Scientist: How does a small helical binder grip a site where lysines and an arginine surround a patch of glycines, proline and tyrosines? It has to suit both the charges and the uncharged surface between them. The target is a DUF302 domain-containing protein from Bacteroidota, and the minibinder has 79 residues.

The target sequence is: MKTLILGLIFTFSVIGATAQEATEYYMSKTVNQSFEETTVLVKDALKKQGFGVITEIEMDEKLKEKIPDADIKPYRILGVCNPGYAYETIKVEENIGLFLPCKVLIKQIDANNTEVVMVNPSVLMGMLGNDSLTDVAAKVTKRFKKALADI

The starting binder is: NDAKIRQIGRLLYQFNDALDNDDSATAERAAEQAGALMRELFGPLDTWESVLMAMSSEERADFLEGYSEMKAEIEAAQQ

Backbone model:
């Protein structure tokens, strides 16, 4: 009886950890920090990777302006940019602006836990079918993975 | 100053290239050198983007010239 339960625990742990990153157009991490502390940590981690915040939307506040009773926790959308990579991608794909700036989400789970979600630029830009984007998209993906690991 | 603005552009490419090659020491030096020029010319702005937004059209052209020069130099050295 007890031995079978331990075997099930091992199986479940592997599935949850790896499937999320491998299959998604985004990368995510939940941190044991408040929403406000996480916002500062995310901006600092992105800055170290050369990405400045050019757009910031307090989506929960925007929705509550129109729907005062909306049941929504703190939800922030950051648009982030490295001007060098933005310039290089625009030169080879004029319509890349539909995917720029790259988006980062900060979502409160509870008072002490916050989820950070970063777009996967390799997946998203890959939808355009322009091979000239592949190298830059991979570089930006690597930078976002490093920023996510640093928080 | 045209030369200092061009140098900021060169330093952005060097910073990106250093990070792409996992050379954090070179990336830090490039960011520190660029930060000193940015503070001299644009005050307390602290991101590459914020400095670019503060530039005139002529300054941005000089910046892009520096960026493209450094790119060409590094690519030529990799031949």
């Amino acid at each position: 009886m007890k031995t079978l339960i331990l075997g099930l625990i091992f199986t479940f742990s592997v599935i949850g950890a790896t499937a999320q990153e491998a299959t998604e157009y985004y990368m995510s991490k939940t941190v044991n920090q408040s929403f406000e502390e996480t916002t500062v940590l995310v901006k600092d981690a992105l800055k170290k990777q050369g990405f400045g915040v050019i757009t910031e939307i307090e989506m929960d506040e925007k929705l509550k302006e129109k729907i005062p009773d909306a049941d929504i926790k703190p939800y922030r959308i950051l648009g982030v940019c490295n001007p060098g990579y933005a310039y290089e991608t625009i030169k080879v794909e004029e319509n890349i602006g539909l995917f720029l700036p790259c988006k980062v989400l900060i979502k409160q789970i509870d008072a002490n836990n916050t989820e950070v979600v970063m777009v996967n630029p390799s997946v998203l830009m890959g939808m355009l079918g322009n091979d000239s984007l592949t190298d830059v998209a991979a570089k930006v993906t690597k930078r976002f993975k490093k920023a996510l690991a640093d928080i | 100053n045209d030369a200092k603005i061009r140098q900021i552009g060169r330093l952005l490419y060097q910073f990106n290239d250093a990070l792409d090659n996992d050379d954090s020491a070179t990336a830090e030096r490039a960011a520190e050198q660029a930060g000193a020029l940015m503070r001299e010319l644009f005050g307390p702005l602290d991101t590459w983007e914020s400095v670019l937004m503060a530039m005139s059209s002529e300054e941005r052209a000089d910046f892009l010239e520096g960026y493209s020069e450094m790119k060409a130099e590094i690519e030529a050295a990799q031949q």

Colleague: Every structure and effect on binding here is a presumably reasonable computed guess, not a measurement. At the start, binder helix 1 lies against target Q49, Y85 and R143, helix 3 meets I54 and P83, and helix 4 covers Y87 and E88. Each trial is compared with the incumbent, the best design so far.

Scientist: What happens with L19H, in binder helix 1?

Colleague: It is predicted to strengthen binding and is carried forward. Leucine rests against target Q49 and R143, whereas histidine keeps only R143. Elsewhere, binder T47 meets target K47 and binder K71 pairs with target E88, while binder N16 loses a backbone hydrogen bond to R143. The local contacts don't explain the gain.

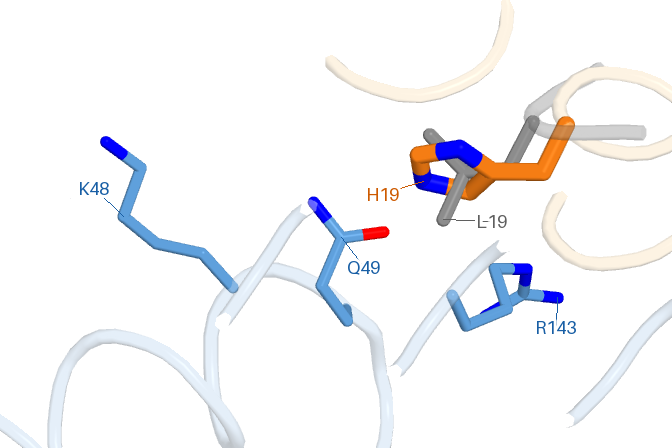
L19H beside target K48, Q49 and R143, with the old side chain gray, the new one orange and target residues blue. In every panel, a dashed line is a polar contact in that particular model; some don't hold up in repeat predictions, and the text doesn't count them.

Scientist: And N16L, a turn earlier in that helix?

Colleague: Predicted binding is weaker, so N16 stays. The asparagine hydrogen-bonds to target N82 and R143 and touches Y85. Leucine lies against G84 and Y85, but its side chain cannot hydrogen-bond, and binder L12 loses target P83. Binder H19 gains a hydrogen bond to R143, apparently too little to make up for the missing amide.

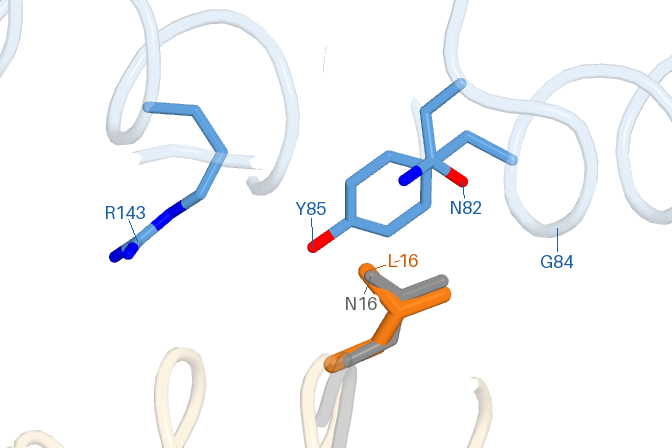
N16L with target N82, G84, Y85 and R143.

Scientist: What about D46Q, in the loop before binder helix 3?

Colleague: That is a poorer predicted binder. Aspartate sits against target K47 and forms a salt bridge with it, while neutral glutamine only grazes the lysine. Losing the charge pair is the likely cost.

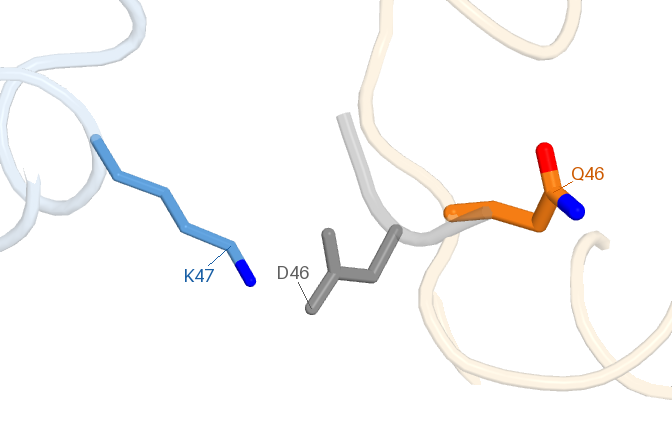
D46Q with target K47.

Scientist: How does D46R fare?

Colleague: It is predicted to weaken binding, and the incumbent keeps D46. A backbone hydrogen bond to target K47 replaces the salt bridge, and binder K71 loses its pairing with target E88. With both neutral and positive replacements falling short, this position seems to want a negative charge.

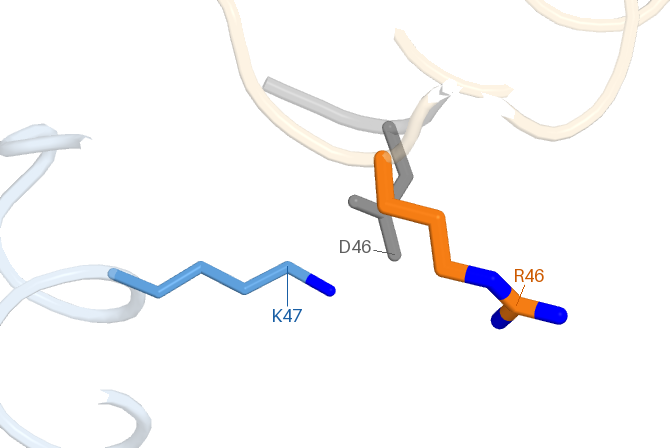
D46R with target K47.

Scientist: What comes of D20K/W48V, in binder helices 1 and 3?

Colleague: Predicted binding is far weaker, and neither swap is kept. In the incumbent, D20 hydrogen-bonds to target Y85 and forms a salt bridge with K139, while W48 leans on target P83. The variant cannot be placed reliably, so its contacts are unknown. Lysine could repel K139 and valine offers less packing surface, but this trial cannot separate their effects.

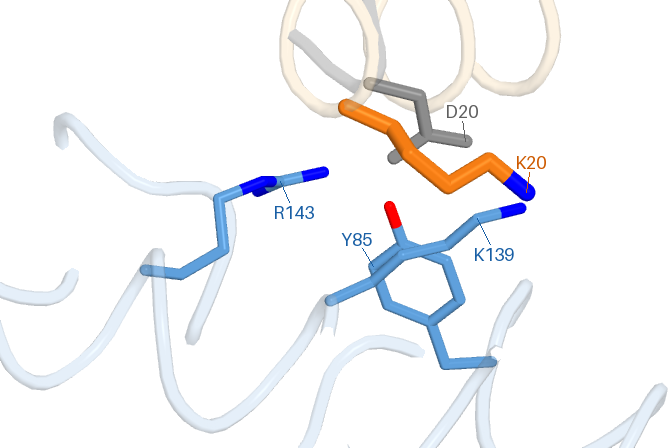
D20K with target Y85, K139 and R143, the variant laid onto the earlier design's pose.

Scientist: In binder helix 4, what does Y67F do?

Colleague: The variant is expected to be a weaker binder. Phenylalanine still fits against target G84, Y87 and E88, but lacks the hydroxyl that hydrogen-bonds to E88 and the G84 backbone. Binder N16 regains its backbone bond to target R143, yet the hydroxyl appears to be worth more. Y67 stays.

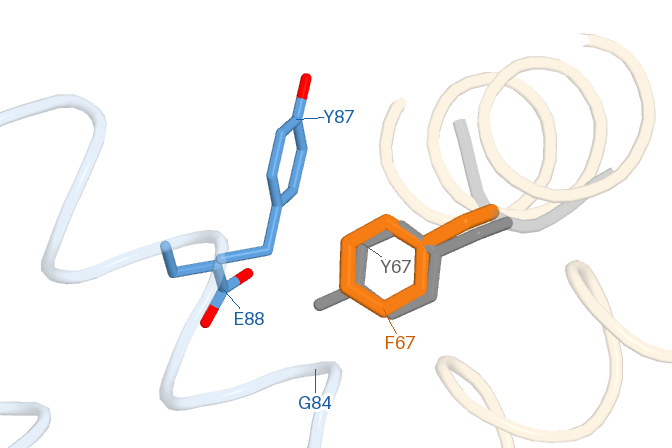
Y67F with target G84, Y87 and E88.

Scientist: And E49W, in binder helix 3?

Colleague: Predicted binding is about the same, so the incumbent stands. Glutamate hydrogen-bonds to the backbone of target G52 and touches G52 and I54. Tryptophan gives up G52 and spreads across I54, C81 and P83. The added nonpolar contact may roughly repay the lost bond.

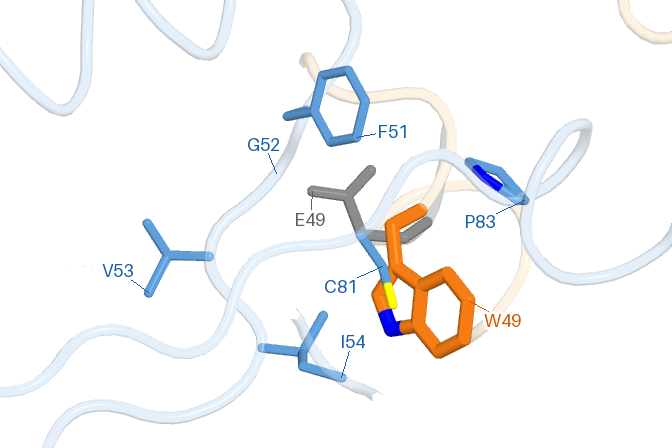
E49W with target G52, I54, C81, P83 and their neighbours.

Scientist: What about E49R?

Colleague: It is predicted to weaken binding greatly and is dropped. No dependable arrangement of the complex emerges, so there is nothing to compare with glutamate's hold on target G52 and I54. Bulk alone is an unlikely cause, since tryptophan is tolerated. A positive charge may be unwelcome on this uncharged patch of a lysine-rich face.

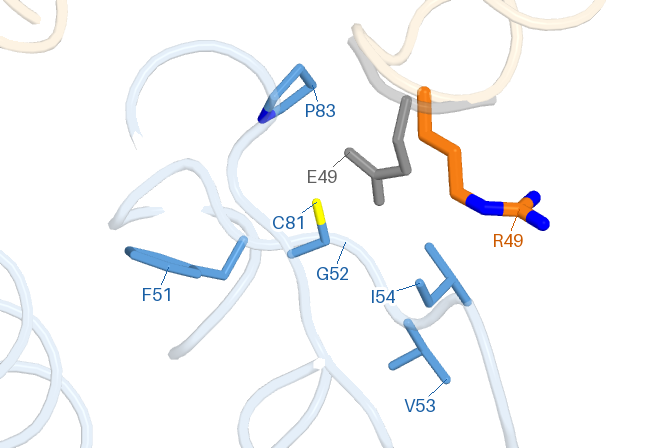
E49R with target G52, I54, C81, P83 and their neighbours.

Scientist: Next door in the binder, how does W48N do?

Colleague: It makes a poorer predicted binder, so W48 remains. Tryptophan rests on target P83, whereas asparagine meets K47, G52 and V53 and hydrogen-bonds to the K43 backbone. The salt bridges from binder D46 to target K47 and binder K71 to target E88 disappear, as does binder T47's contact with K47. The large ring may help seat the surrounding interface.

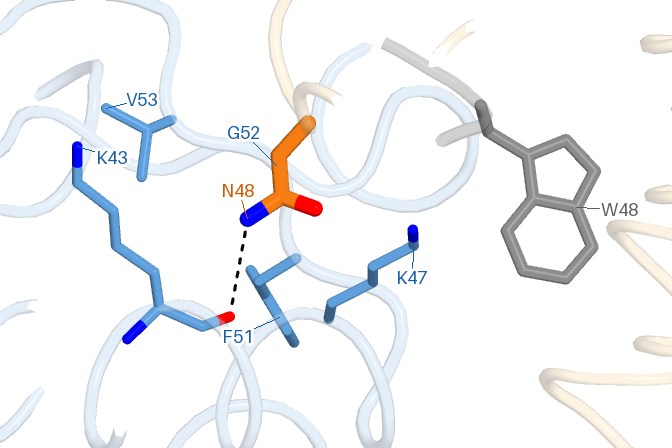
W48N with target K43, K47, G52 and V53, the old binder laid onto the new pose.

Scientist: What happens with E49Q?

Colleague: Predicted binding is stronger, and this becomes the incumbent. Glutamine keeps contact with target G52 and I54, adds P83, and trades the hydrogen bond to the G52 backbone for bonds to the backbones of G50 and C81. An amide can donate hydrogen bonds as well as accept them, and costs less to bury than a charge. Either could help, and the swaps here together suggest a preference for a neutral, polar side chain.

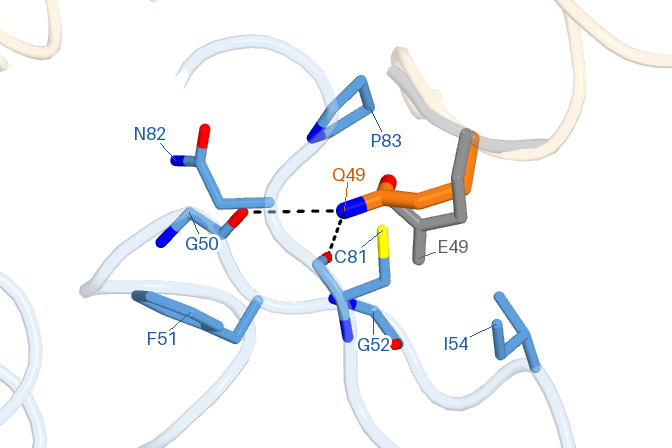
E49Q with target G50, G52, I54, C81 and P83.

Scientist: And S68D, in binder helix 4?

Colleague: That is expected to be a stronger binder, and it joins H19 and Q49 in the incumbent. Serine has no lasting contact with the target. Aspartate reaches target Y87, touching it and hydrogen-bonding to it, and forms a salt bridge with K91. The gain plausibly comes from giving an idle position polar partners.

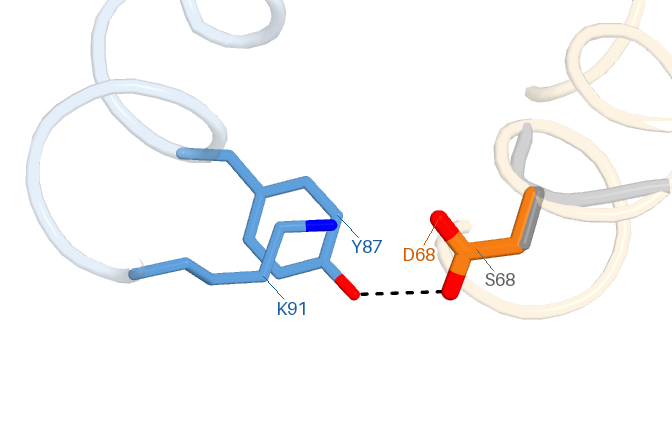
S68D with target Y87 and K91.

Scientist: Back in binder helix 1, what does D20Y do?

Colleague: It gives a far poorer predicted binder. Tyrosine lies along target K139 and K142, with a backbone hydrogen bond to K142, but aspartate's salt bridge to K139 and hydrogen bond to Y85 are gone. Farther away, binder D46 loses its salt bridge to target K47, and binder L12 leaves target G84. A small acid seems to suit this basic patch much better than a ring, and D20 stays.

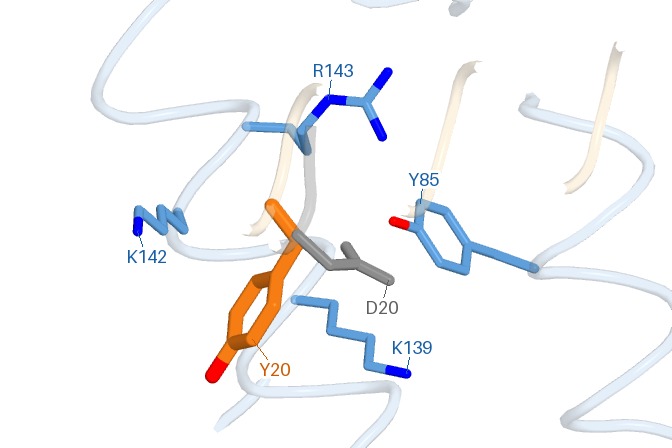
D20Y with target Y85, K139, K142 and R143.

Scientist: How about R60Q, in binder helix 4?

Colleague: Predicted binding is essentially unchanged, and R60 is retained. Neither side chain steadily engages the target. Binder W48 gains contact with target P83, while binder Q49 shifts from target G52 to C81 and loses its hydrogen bonds to the G50 and C81 backbones. Those bonds may therefore matter less than glutamine's neutrality and fit.

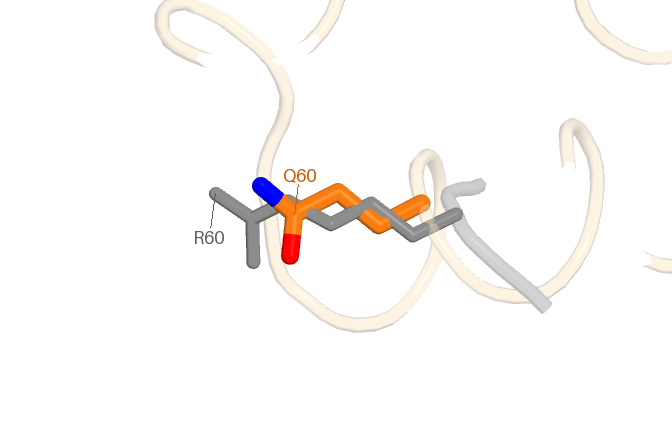
R60Q, with no target residue close enough to be drawn.

Scientist: What comes of H19Y, in binder helix 1?

Colleague: It is predicted to weaken binding sharply, so the incumbent holds. Like histidine, tyrosine lies against target R143, and it adds a hydrogen bond to the K48 backbone. These contacts don't account for the drop. The longer ring may fit poorly, but that is conjecture.

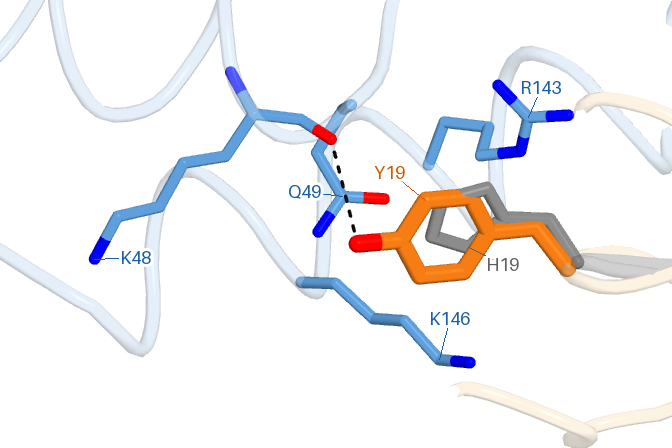
H19Y with target K48, Q49, R143 and K146.

Scientist: And F15W, in the same helix?

Colleague: The variant is expected to be a much weaker binder, and F15 stays. Tryptophan keeps phenylalanine's contacts with target Q49 and G50 and also reaches R143. Its neighbours rearrange: binder D20 switches its salt bridge from target K139 to R143, binder H19 hydrogen-bonds to target Q49, and binder L12 and T47 lose target G84 and K47, respectively. The larger ring may disturb how the binder sits.

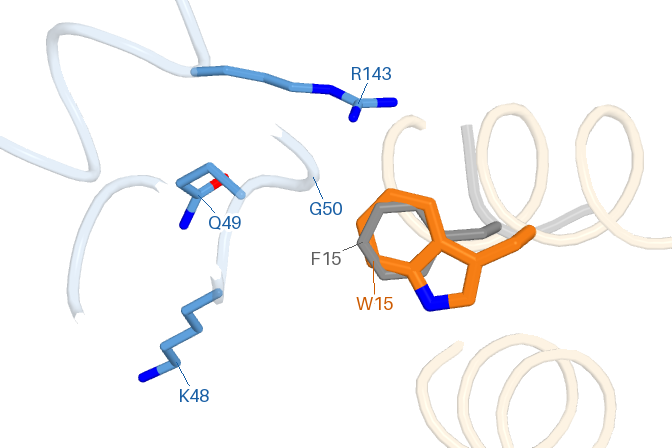
F15W with target K48, Q49, G50 and R143.

Scientist: What about H19M/L52F, in binder helices 1 and 3?

Colleague: The pair is predicted to strengthen binding, and both swaps are kept. Methionine touches target Q49 as well as histidine's partner R143, and phenylalanine takes over leucine's place on P83. Target R143 gains a backbone hydrogen bond with binder N16 and a salt bridge with binder D20, while binder Q49 loses its bonds to the target backbone. A flexible chain and a broader ring may each fit better, but neither can be credited alone.

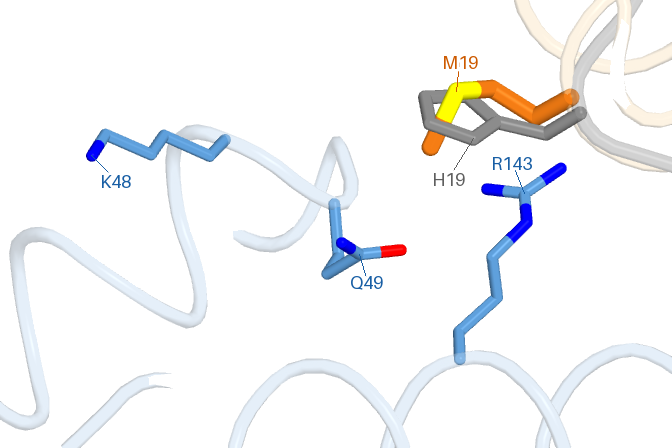
H19M with target K48, Q49 and R143.

Scientist: Which design ranks highest overall?

Colleague: The one carrying L19M/E49Q/L52F/S68D relative to the start. It is a far better predicted binder than the starting design, and its interface is modelled with confidence.

Its sequence is: NDAKIRQIGRLLYQFNDAMDNDDSATAERAAEQAGALMRELFGPLDTWQSVFMAMSSEERADFLEGYDEMKAEIEAAQQ

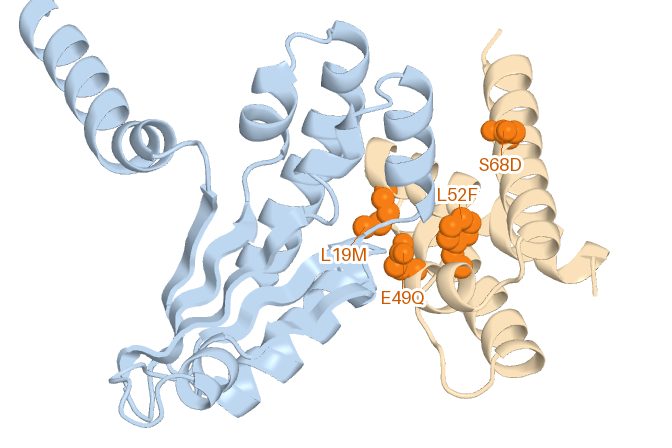
The whole final complex, with the target pale blue, the binder pale orange and the side chains that differ from the start as orange spheres.

Scientist: So what does this target want from a binder?

Colleague: The predictions favor small acids facing its positive charges: binder D20 at target K139 and R143, D46 at K47, and D68 at K91. Between them, they favor nonpolar packing, with binder F15 against target Q49 and G50, and binder W48 on P83. Binder M19 and F52 are favored as a pair. They also favor neutral hydrogen-bonding groups: the amide of binder N16 near target N82, that of binder Q49 near G52 and C81, and the hydroxyl of binder Y67 at G84 and E88.

The predictions argue against removing the acids at binder positions 20 and 46, placing arginine at 49, shrinking W48, or stripping the polar groups from 16 and 67. They also disfavor tryptophan at 15 and tyrosine at 19, where larger rings find new partners yet predicted binding is much weaker.